# Binder residues and their partners on a nuclear transport factor 2 family protein

The target is a nuclear transport factor 2 family protein from unclassified *Rhodococcus*, and the binder is a minibinder of 92 residues.

Target sequence: MNNPRAHAASRATARETVERYYELIDNGEVEAIDTFVVEHFSADSFVHRPESLRGGGRLDGLERVRRFSTSAAKHSGGPGAMRIGTVLVDPCADGWNILVELHFRIGDNWSRAMEWWTFHDGKATGIQAFYWDTAAMLAPASANVETV

Starting design: MSLERFYIPKESKDGVVARYSKGDMEASLYKDGKVRLSIISVDKNMNFVENEFEGYNAREAVSRIPNEKVREEILEAADELMEALRERLRER

Predicted starting complex, target first:
């Protein structure tokens, strides 16, 4: 990026995309999140969650990212149930790395994660999630209730 | 505004002739008339699980879901998706 103003704008745009994504999910914006993902994620983007979790691994491709994001918004705990904290933006060769401190609910308790976003050519290309308390996510009693 | 996700693959891989996605669900129609439903759901421990169901119609596809209320809700959504898929195919 040769122009400092264009570089700063690109950085700000990537950060705003990340912040808006979580806002749409927290607000349960099922229709808006789908449109947002189509606009801001690359065709081969992915979501990667720890393989040890139920349903963990990579969800590859925009179509899966759309359905993942819609499911997240559909099952939101209501405004304020998901909050971002620290956001770190670091350049890479062709884009940005953005690390997000995420706070969310597991049952009645707060938990946290770090979520690592990658951006290339103005689009989000991936999200990798690192959860503080995978033991809570592996608890058998919760896995047996209210799901498909 | 929902985005329409109806599409016909350029190459018919694995026998899929058309797909339609809306929300957390994708429906695929196969050459042999089989229907596949793929749903990403979340449990209360925040696990996101992709579940797949197959049959020769939406009711058969969801028949393996043990919880009756969940099965009926998914069936209603799947019927809407399959109707949209068939309608799009007729328009082409």
């Amino acid at each position: 990026m040769n122009n400092p103003r264009a570089h700063a704008a690109s950085r700000a745009t990537a950060r705003e995309t990340v912040e808006r994504y979580y806002e749409l999910i927290d607000n349960g914006e099922v229709e808006a999140i789908d449109t947002f993902v189509v606009e801001h994620f690359s065709a081969d983007s992915f979501v990667h969650r720890p393989e040890s979790l139920r349903g963990g691994g990579r969800l590859d491709g925009l179509e899966r990212v759309r359905r993942f994001s819609t499911s997240a918004a559909k099952h939101s705990g209501g405004p304020g149930a998901m909050r971002i904290g620290t956001v770190l933006v670091d350049p890479c060769a062709d884009g940005w790395n953005i690390l997000v401190e995420l706070h969310f609910r597991i049952g009645d308790n707060w938990s946290r994660a770090m979520e690592w976003w990658t951006f290339h050519d103005g689009k989000a290309t991936g999200i990798q999630a690192f959860y503080w308390d995978t033991a809570a996510m592996l608890a058998p009693a919760s896995a047996n209730v209210e799901t498909v | 505004m929902s985005l329409e996700r109806f599409y016909i693959p350029k190459e018919s891989k694995d026998g899929v002739v058309a797909r339609y996605s809306k929300g957390d669900m994708e429906a695929s129609l196969y050459k042999d008339g089989k229907v596949r439903l793929s749903i990403i759901s979340v449990d209360k421990n925040m696990n996101f699980v992709e579940n797949e169901f197959e049959g020769y119609n939406a009711r058969e596809a969801v028949s393996r879901i043990p919880n009756e209320k969940v099965r009926e809700e998914i069936l209603e959504a799947a019927d809407e998706l399959m109707e949209a898929l068939r309608e799009r195919l007729r328009e082409r």

Everything said here about structure and binding, outcomes included, comes from computational prediction and not from measurement.

## The N-terminal loop and the loop at residue 66

The first variant carried R5Y in the binder's N-terminal loop. My reading of R5Y is a probable loss in affinity, and a large one. In the starting design, binder Arg5 lay close to target Arg66, a pairing of like charges. Tyr5 packed against Arg66 instead, which looks like a local improvement. Elsewhere, however, binder Ile40 lost its packing on target Phe68 and its backbone hydrogen bond to Ser71, and binder Asp24 lost its contact with Ser71. Those losses may account for the result. The starting design was kept.

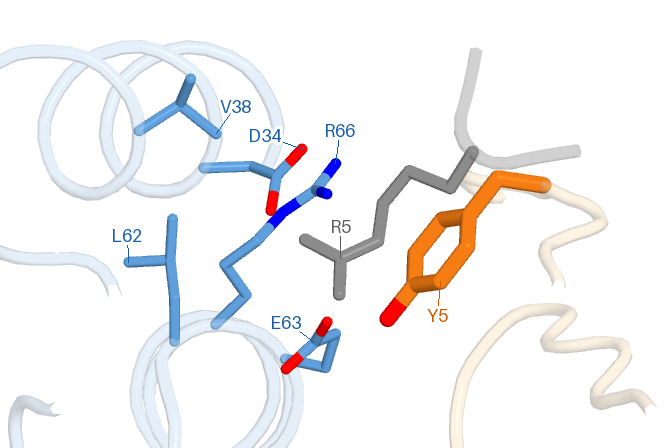
Close-up of R5Y, with the old side chain in gray, the new one in orange and target residues including Asp34, Glu63 and Arg66 in blue. These views use one predicted model apiece and draw its polar contacts as dashes; the text goes by what most predictions agree on, which may be fewer bonds.

The next mutation was P66K, in a loop of the binder. Introduced into the best design so far, P66K was predicted to produce a clear gain in binding to the target. Pro66 had made no lasting contact with the target. Lys66 packed on target Glu146, Thr147 and Val148, formed a salt bridge with Glu146 and shared a backbone-to-backbone hydrogen bond with the same residue. Nearby, binder Phe53 reached target Val145, and binder Arg64 gained contacts with Thr147 and Val148. A positive charge beside Glu146 probably helped. P66K was carried forward.

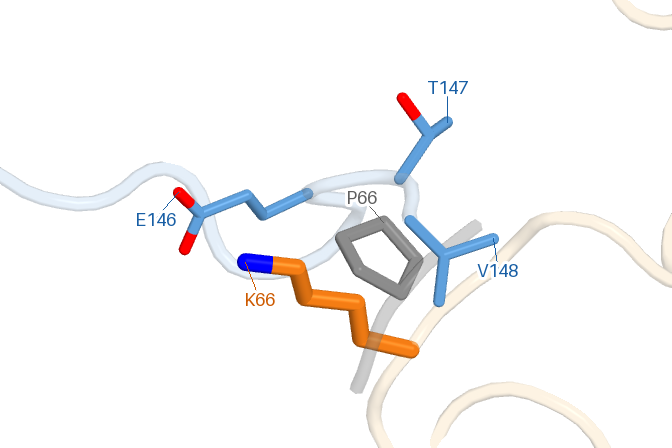
Close-up of P66K beside target residues Glu146, Thr147 and Val148.

## Strand 4

E50D shortened an acidic side chain on the binder's strand 4. Predicted affinity for the E50D variant went down, by a large margin. Glu50 had formed salt bridges with both target Arg64 and target Arg67, and packed on Arg64. Asp50 kept only the salt bridge with Arg67. Aspartate carries the same charge on a shorter side chain, so the likely cost was reach. Binder Ile40 also lost its packing on target Phe68. The P66K design remained the best.

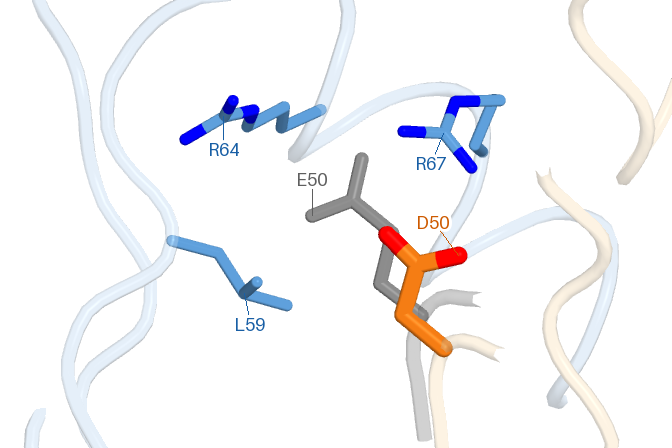
Close-up of E50D with target residues Leu59, Arg64 and Arg67.

N47F replaced a polar residue on the same strand with a large aromatic one. N47F may render the binder much less potent at binding the target than the best design so far, according to the prediction. Asn47 had packed on target Arg54, and its side chain had hydrogen-bonded to the backbone of target Met137. The model did not settle on a reliable arrangement for the variant, so no contacts can be assigned to Phe47. Phenylalanine's side chain cannot form that hydrogen bond, which may be part of the cost. The mutation was not kept.

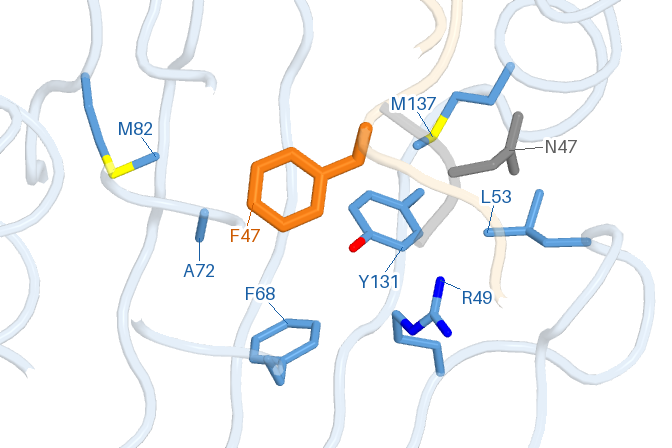
Close-up of N47F with target residues including Arg49, Phe68 and Met137.

## The N-terminal loop and strand 2

R5Y was then tested again, this time in the design carrying P66K. With R5Y, the binder likely ranked far below the best design so far. In this background Arg5 had formed a salt bridge with target Asp34 while still sitting near the like-charged Arg66. Tyr5 packed on target Glu63 and Arg66, and binder Asp24, Glu26 and Ser38 gained polar contacts with the target's arginines. As in the first test, binder Ile40 lost its packing on Phe68 and its backbone hydrogen bond to Ser71, and this shared loss is the likeliest explanation. Arg5 stayed.

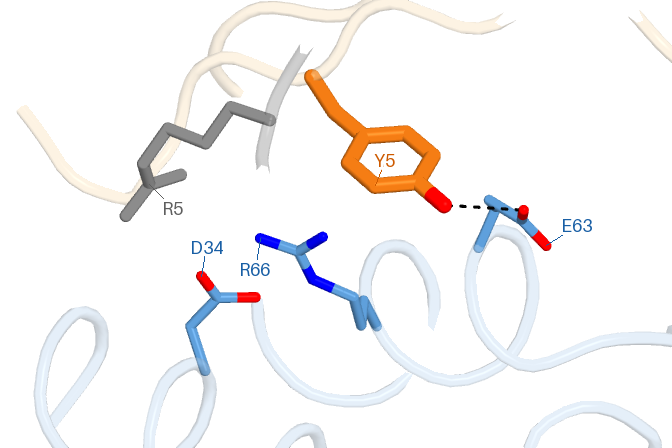
Close-up of R5Y in the P66K design, with target residues Asp34, Glu63 and Arg66.

E26V exchanged an acidic residue on strand 2 for a hydrophobic one. Binding of this binder to the target, given E26V, was predicted to drop sharply. Glu26 had packed on target Arg67. Val26 kept that contact and added one with target Glu63, so the contacts do not explain the size of the loss. Glu26 was retained.

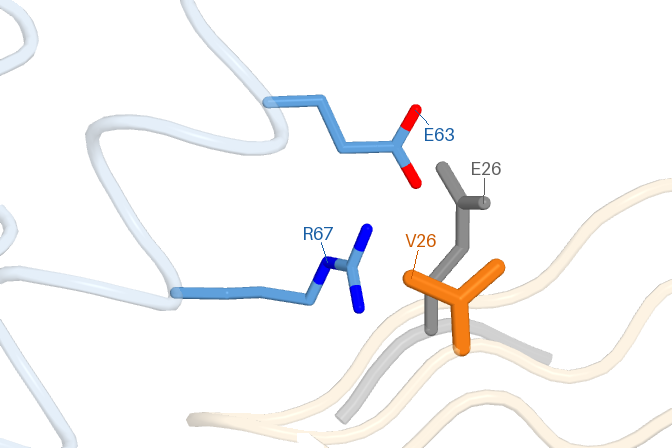
Close-up of E26V with target residues Glu63 and Arg67.

## Strands 4 and 2

M46G removed a side chain at the start of strand 4. My reading of M46G is a probable loss in affinity, of plain size. Met46 had packed on target Phe104 while its backbone hydrogen-bonded to target Arg49. Gly46 kept the backbone bond but had no side chain to place against Phe104, and losing that hydrophobic contact probably weakened the interface. Binder Asn47 gained packing on Met137, while binder Arg64 and Lys66 lost packing on Thr147 and Glu146. The best design did not change.

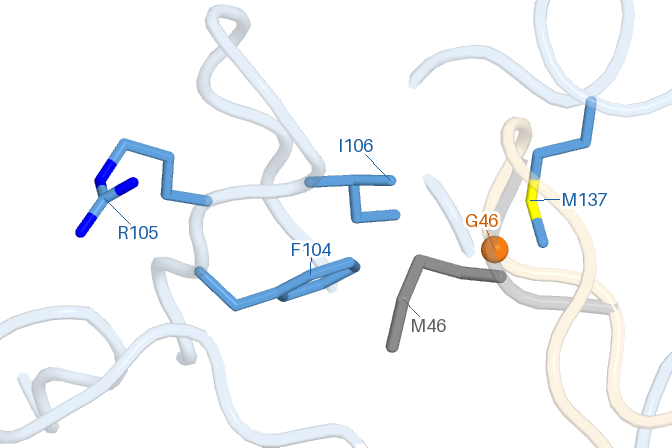
Close-up of M46G with target residues Phe104, Arg105, Ile106 and Met137.

M25K placed a positive charge on strand 2. Introduced into the best design so far, M25K was predicted to produce a loss in binding to the target. Met25 had only grazed target Arg67, so little contact was given up. Lys25 instead came close to target Lys74, and repulsion between the two positive charges is a reasonable explanation. Met25 was kept.

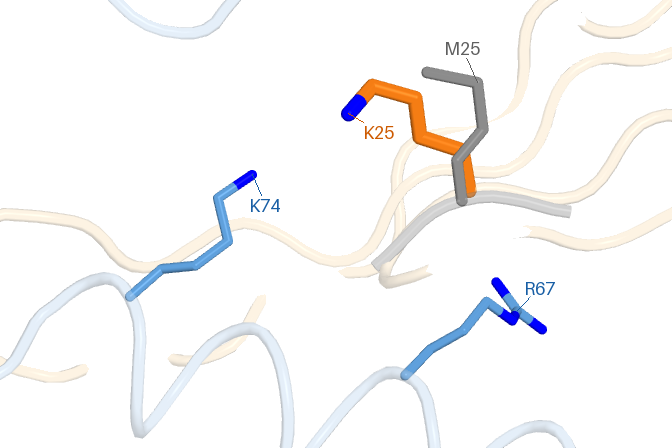
Close-up of M25K with target residues Arg67 and Lys74.

F48L exchanged an aromatic residue in strand 4 for a smaller aliphatic one. Predicted affinity for the F48L variant went down, again by a large margin. Phe48 had packed on target Arg49, Phe68, Ser71 and Ala72. Leu48 kept only Phe68 from that group, turning towards Gly55 and Leu59 and gaining a backbone-to-backbone hydrogen bond with Gly55. The smaller side chain probably could not cover the same surface. Phe48 stayed.

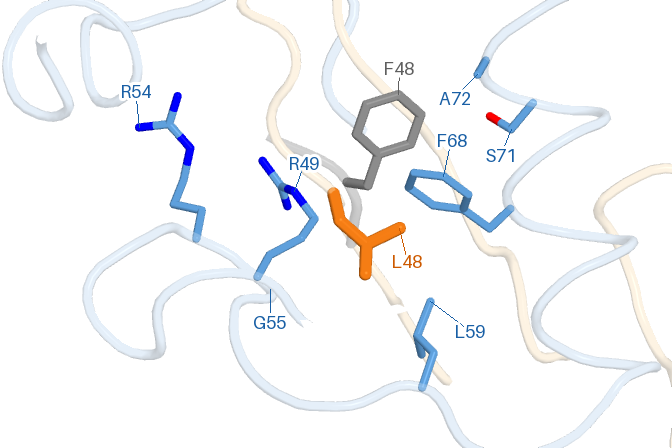
Close-up of F48L with target residues including Arg49, Phe68, Ser71 and Ala72.

## Strand 3 and the loop after it

V42P introduced a proline on strand 3. V42P may render the binder more potent at binding the target than the best design so far, by a plain predicted margin. Val42 had packed on target His75, and Pro42 did the same, so its own contact does not explain the change. The differences lay next door: binder Asp43 packed on target Ala143, binder Lys44 formed a backbone-to-backbone hydrogen bond with Ser142, and binder Asn45 packed on Ala141. These added contacts may be the source of the gain. V42P joined P66K in the best design.

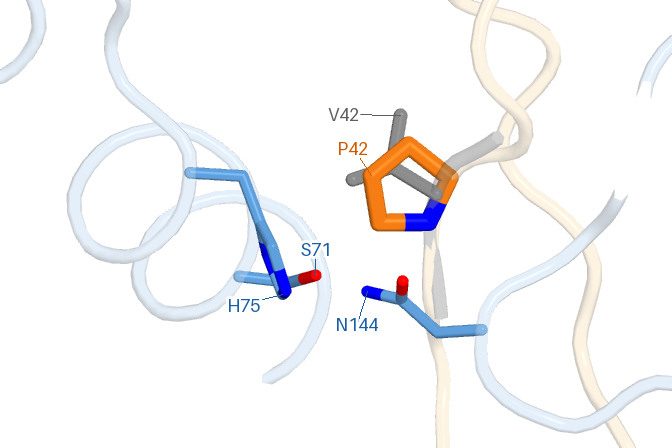
Close-up of V42P with target residues Ser71, His75 and Asn144.

K44S replaced a long, charged side chain with a short, polar one in the loop that follows. With K44S, the binder likely ranked above the best design so far, by a plain margin. Lys44 had contacted target Ser142 through its backbone alone. Ser44 kept that backbone-to-backbone hydrogen bond and added one from its side chain to the backbone of Ser142. Binder Ser41 also packed on target Val145, while binder Arg5 lost a salt bridge with Glu63. The extra hydrogen bond probably favored the small polar residue. K44S was carried forward.

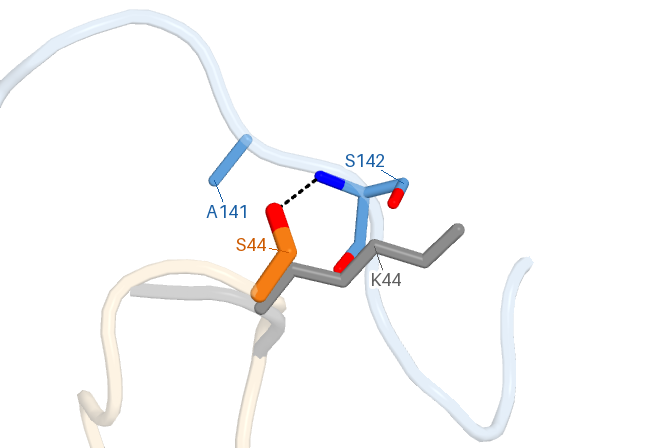
Close-up of K44S with target residues Ala141 and Ser142.

## Strand 2 and two loops

E26A returned to strand 2, this time trimming the side chain to a methyl group. Binding of this binder to the target, given E26A, was predicted to stay about level. Both Glu26 and Ala26 packed on target Arg67. Binder Tyr7 and Arg19 gained polar contacts with target Glu63, while binder Ser41 and Ile65 lost packing on Val145, and these changes may have offset one another. With no clear gain, the best design kept Glu26.

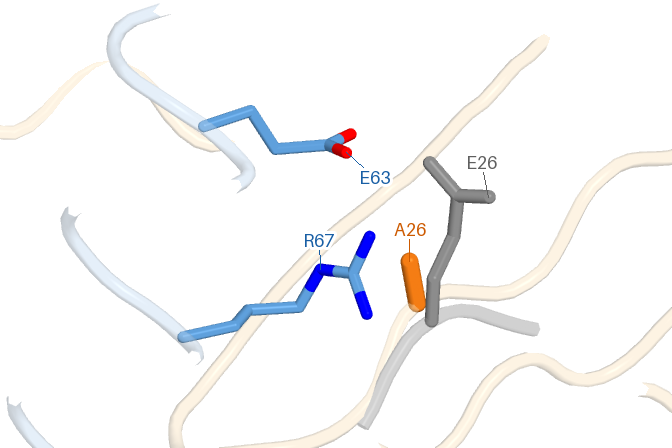
Close-up of E26A with target residues Glu63 and Arg67.

K66G stripped the side chain from the position altered earlier by P66K. My reading of K66G is a probable loss in affinity, of plain size. Lys66 had packed on target Glu146, Thr147 and Val148. Gly66 kept the backbone-to-backbone hydrogen bond with Glu146 but none of the packing. Binder Ser21, Gly23 and Pro42 gained hydrogen bonds to the target, which evidently did not compensate in the prediction. The missing side chain is the likely cause, and Lys66 stayed.

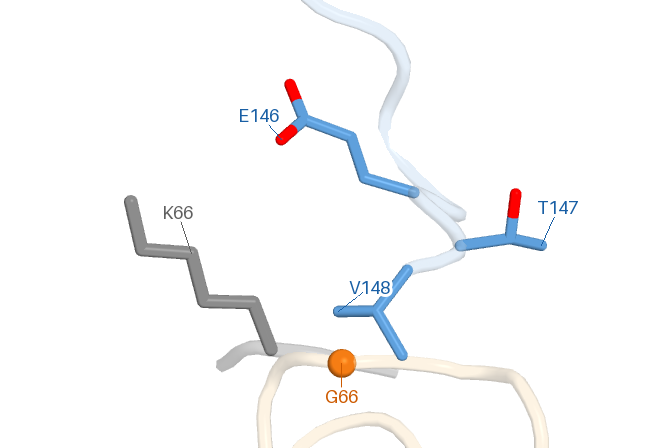
Close-up of K66G with target residues Glu146, Thr147 and Val148.

D24N neutralized an acidic residue in the loop before strand 2. Introduced into the best design so far, D24N was predicted to produce a loss in binding to the target. Asp24 had packed on target Ser71 and formed a salt bridge with target Lys74. Asn24, similar in size but uncharged, kept only the contact with Ser71. Loss of the charge pairing probably explains the result, though binder Ile40 also lost packing on Ser71. Asp24 was retained.

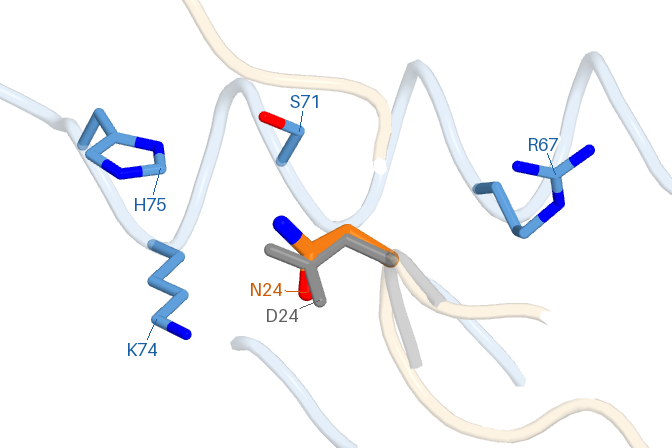
Close-up of D24N with target residues Arg67, Ser71, Lys74 and His75.

## Strands 4, 3 and 2

F48I tested a branched aliphatic residue where leucine had been tried before. Predicted affinity for the F48I variant went down by a large margin. Ile48 preserved the backbone hydrogen bond to target Arg49 and the packing on Arg49 and Phe68, but lost Ser71 and Ala72, the two contacts that Leu48 had also lost alongside others. A side chain smaller than phenylalanine again seems to leave that surface uncovered. Phe48 stayed.

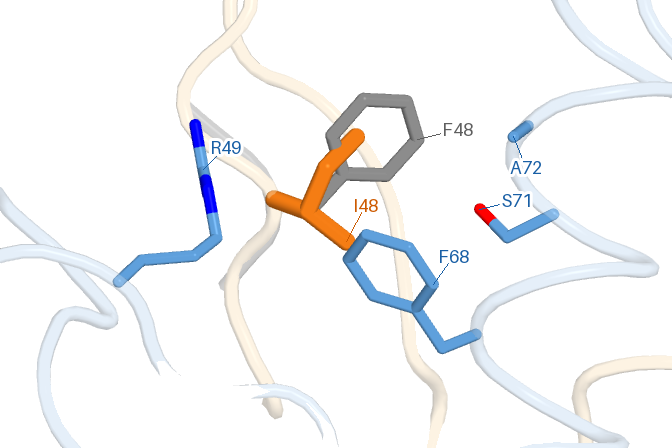
Close-up of F48I with target residues Arg49, Phe68, Ser71 and Ala72.

E50N removed the negative charge from position 50. E50N may render the binder less potent at binding the target than the best design so far, by a plain predicted margin. Glu50 had formed salt bridges with target Arg64 and Arg67, whereas Asn50 made only marginal contact with Arg67. An uncharged side chain cannot replace those ion pairs, which probably accounts for much of the loss. Some packing by binder Ser41, Asp43 and Val49 disappeared as well. Glu50 was kept.

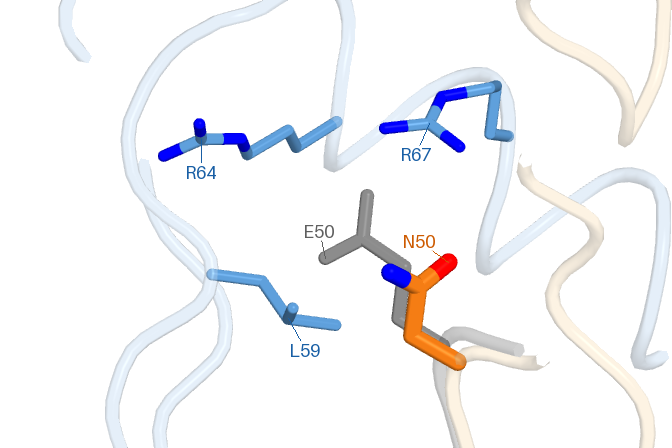
Close-up of E50N with target residues Leu59, Arg64 and Arg67.

D43E lengthened an acidic side chain on strand 3. With D43E, the binder likely ranked far below the best design so far. Asp43 had formed a salt bridge with target Arg54 and packed on Ala141 and Ala143. The variant gave no dependable pose, so the contacts of Glu43 are unknown. Since the charge was unchanged, the longer side chain may simply have fitted poorly. Asp43 stayed.

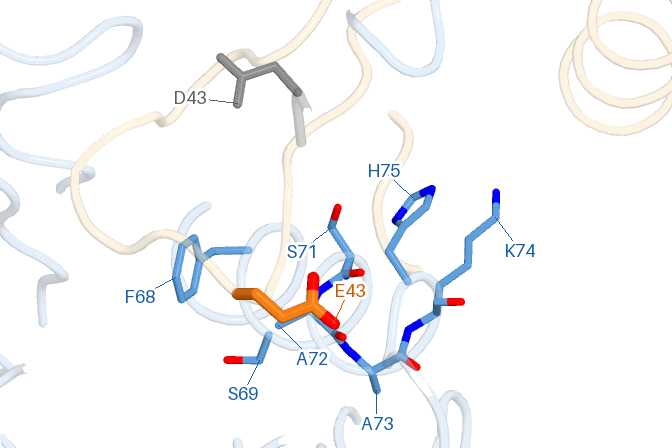
Close-up of D43E, laid onto the earlier design's pose, with target residues including Phe68, Ser71 and His75.

E26Q replaced Glu26 with its uncharged counterpart of similar size. Binding of this binder to the target, given E26Q, was predicted to drop sharply. Glu26 had packed on target Arg67, but no trustworthy placement emerged for Gln26. Loss of charge alone is a poor explanation, because Ala26 also lacked the charge and was predicted to hold level. The cause remains open, and Glu26 was retained.

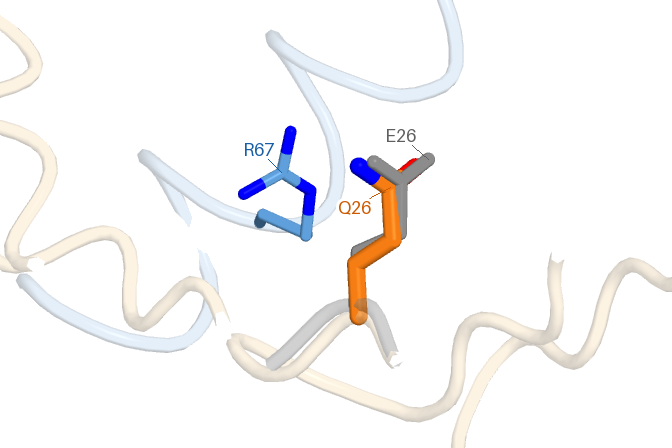
Close-up of E26Q, laid onto the earlier design's pose, with target residue Arg67.

## The resulting design

The overall best design carried P66K + V42P + K44S and was predicted to bind far better than the starting design.

Final design: MSLERFYIPKESKDGVVARYSKGDMEASLYKDGKVRLSIISPDSNMNFVENEFEGYNAREAVSRIKNEKVREEILEAADELMEALRERLRER

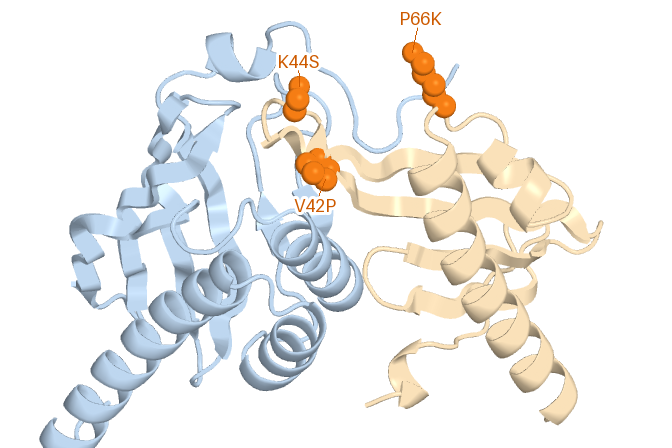
The whole final complex, with the target in pale blue, the binder in pale orange and the side chains that differ from the start as orange spheres.

## What this target wants from a binder

The predictions favor a binder that matches its charges to the target's. Target Arg64 and Arg67 call for an acidic side chain at binder position 50, and glutamate was preferred over both the shorter aspartate and the neutral asparagine. Aspartate at position 24 suits target Lys74, and aspartate at 43 suits Arg54, where the longer glutamate fared badly. Lysine at 66 suits Glu146 and the neighboring Thr147 and Val148, and was favored over proline and glycine. A lysine at 25, close to Lys74, is best avoided.

Position 48 needs a phenylalanine to cover Phe68, Ser71 and Ala72, since leucine and isoleucine both fell well short. Methionine at 46 supplies a hydrophobic contact with Phe104 that glycine cannot. Near the backbone of Met137 and Ser142, small polar side chains are favored: asparagine at 47 and serine at 44. Proline at 42 was favored over valine, perhaps through its neighbors' contacts.

Two positions call for caution. Arginine at 5 was twice preferred to tyrosine, although its own contacts do not clearly show why. At 26, glutamate and alanine were predicted to be equivalent while valine and glutamine were much worse, a pattern that neither charge nor the visible contacts explain.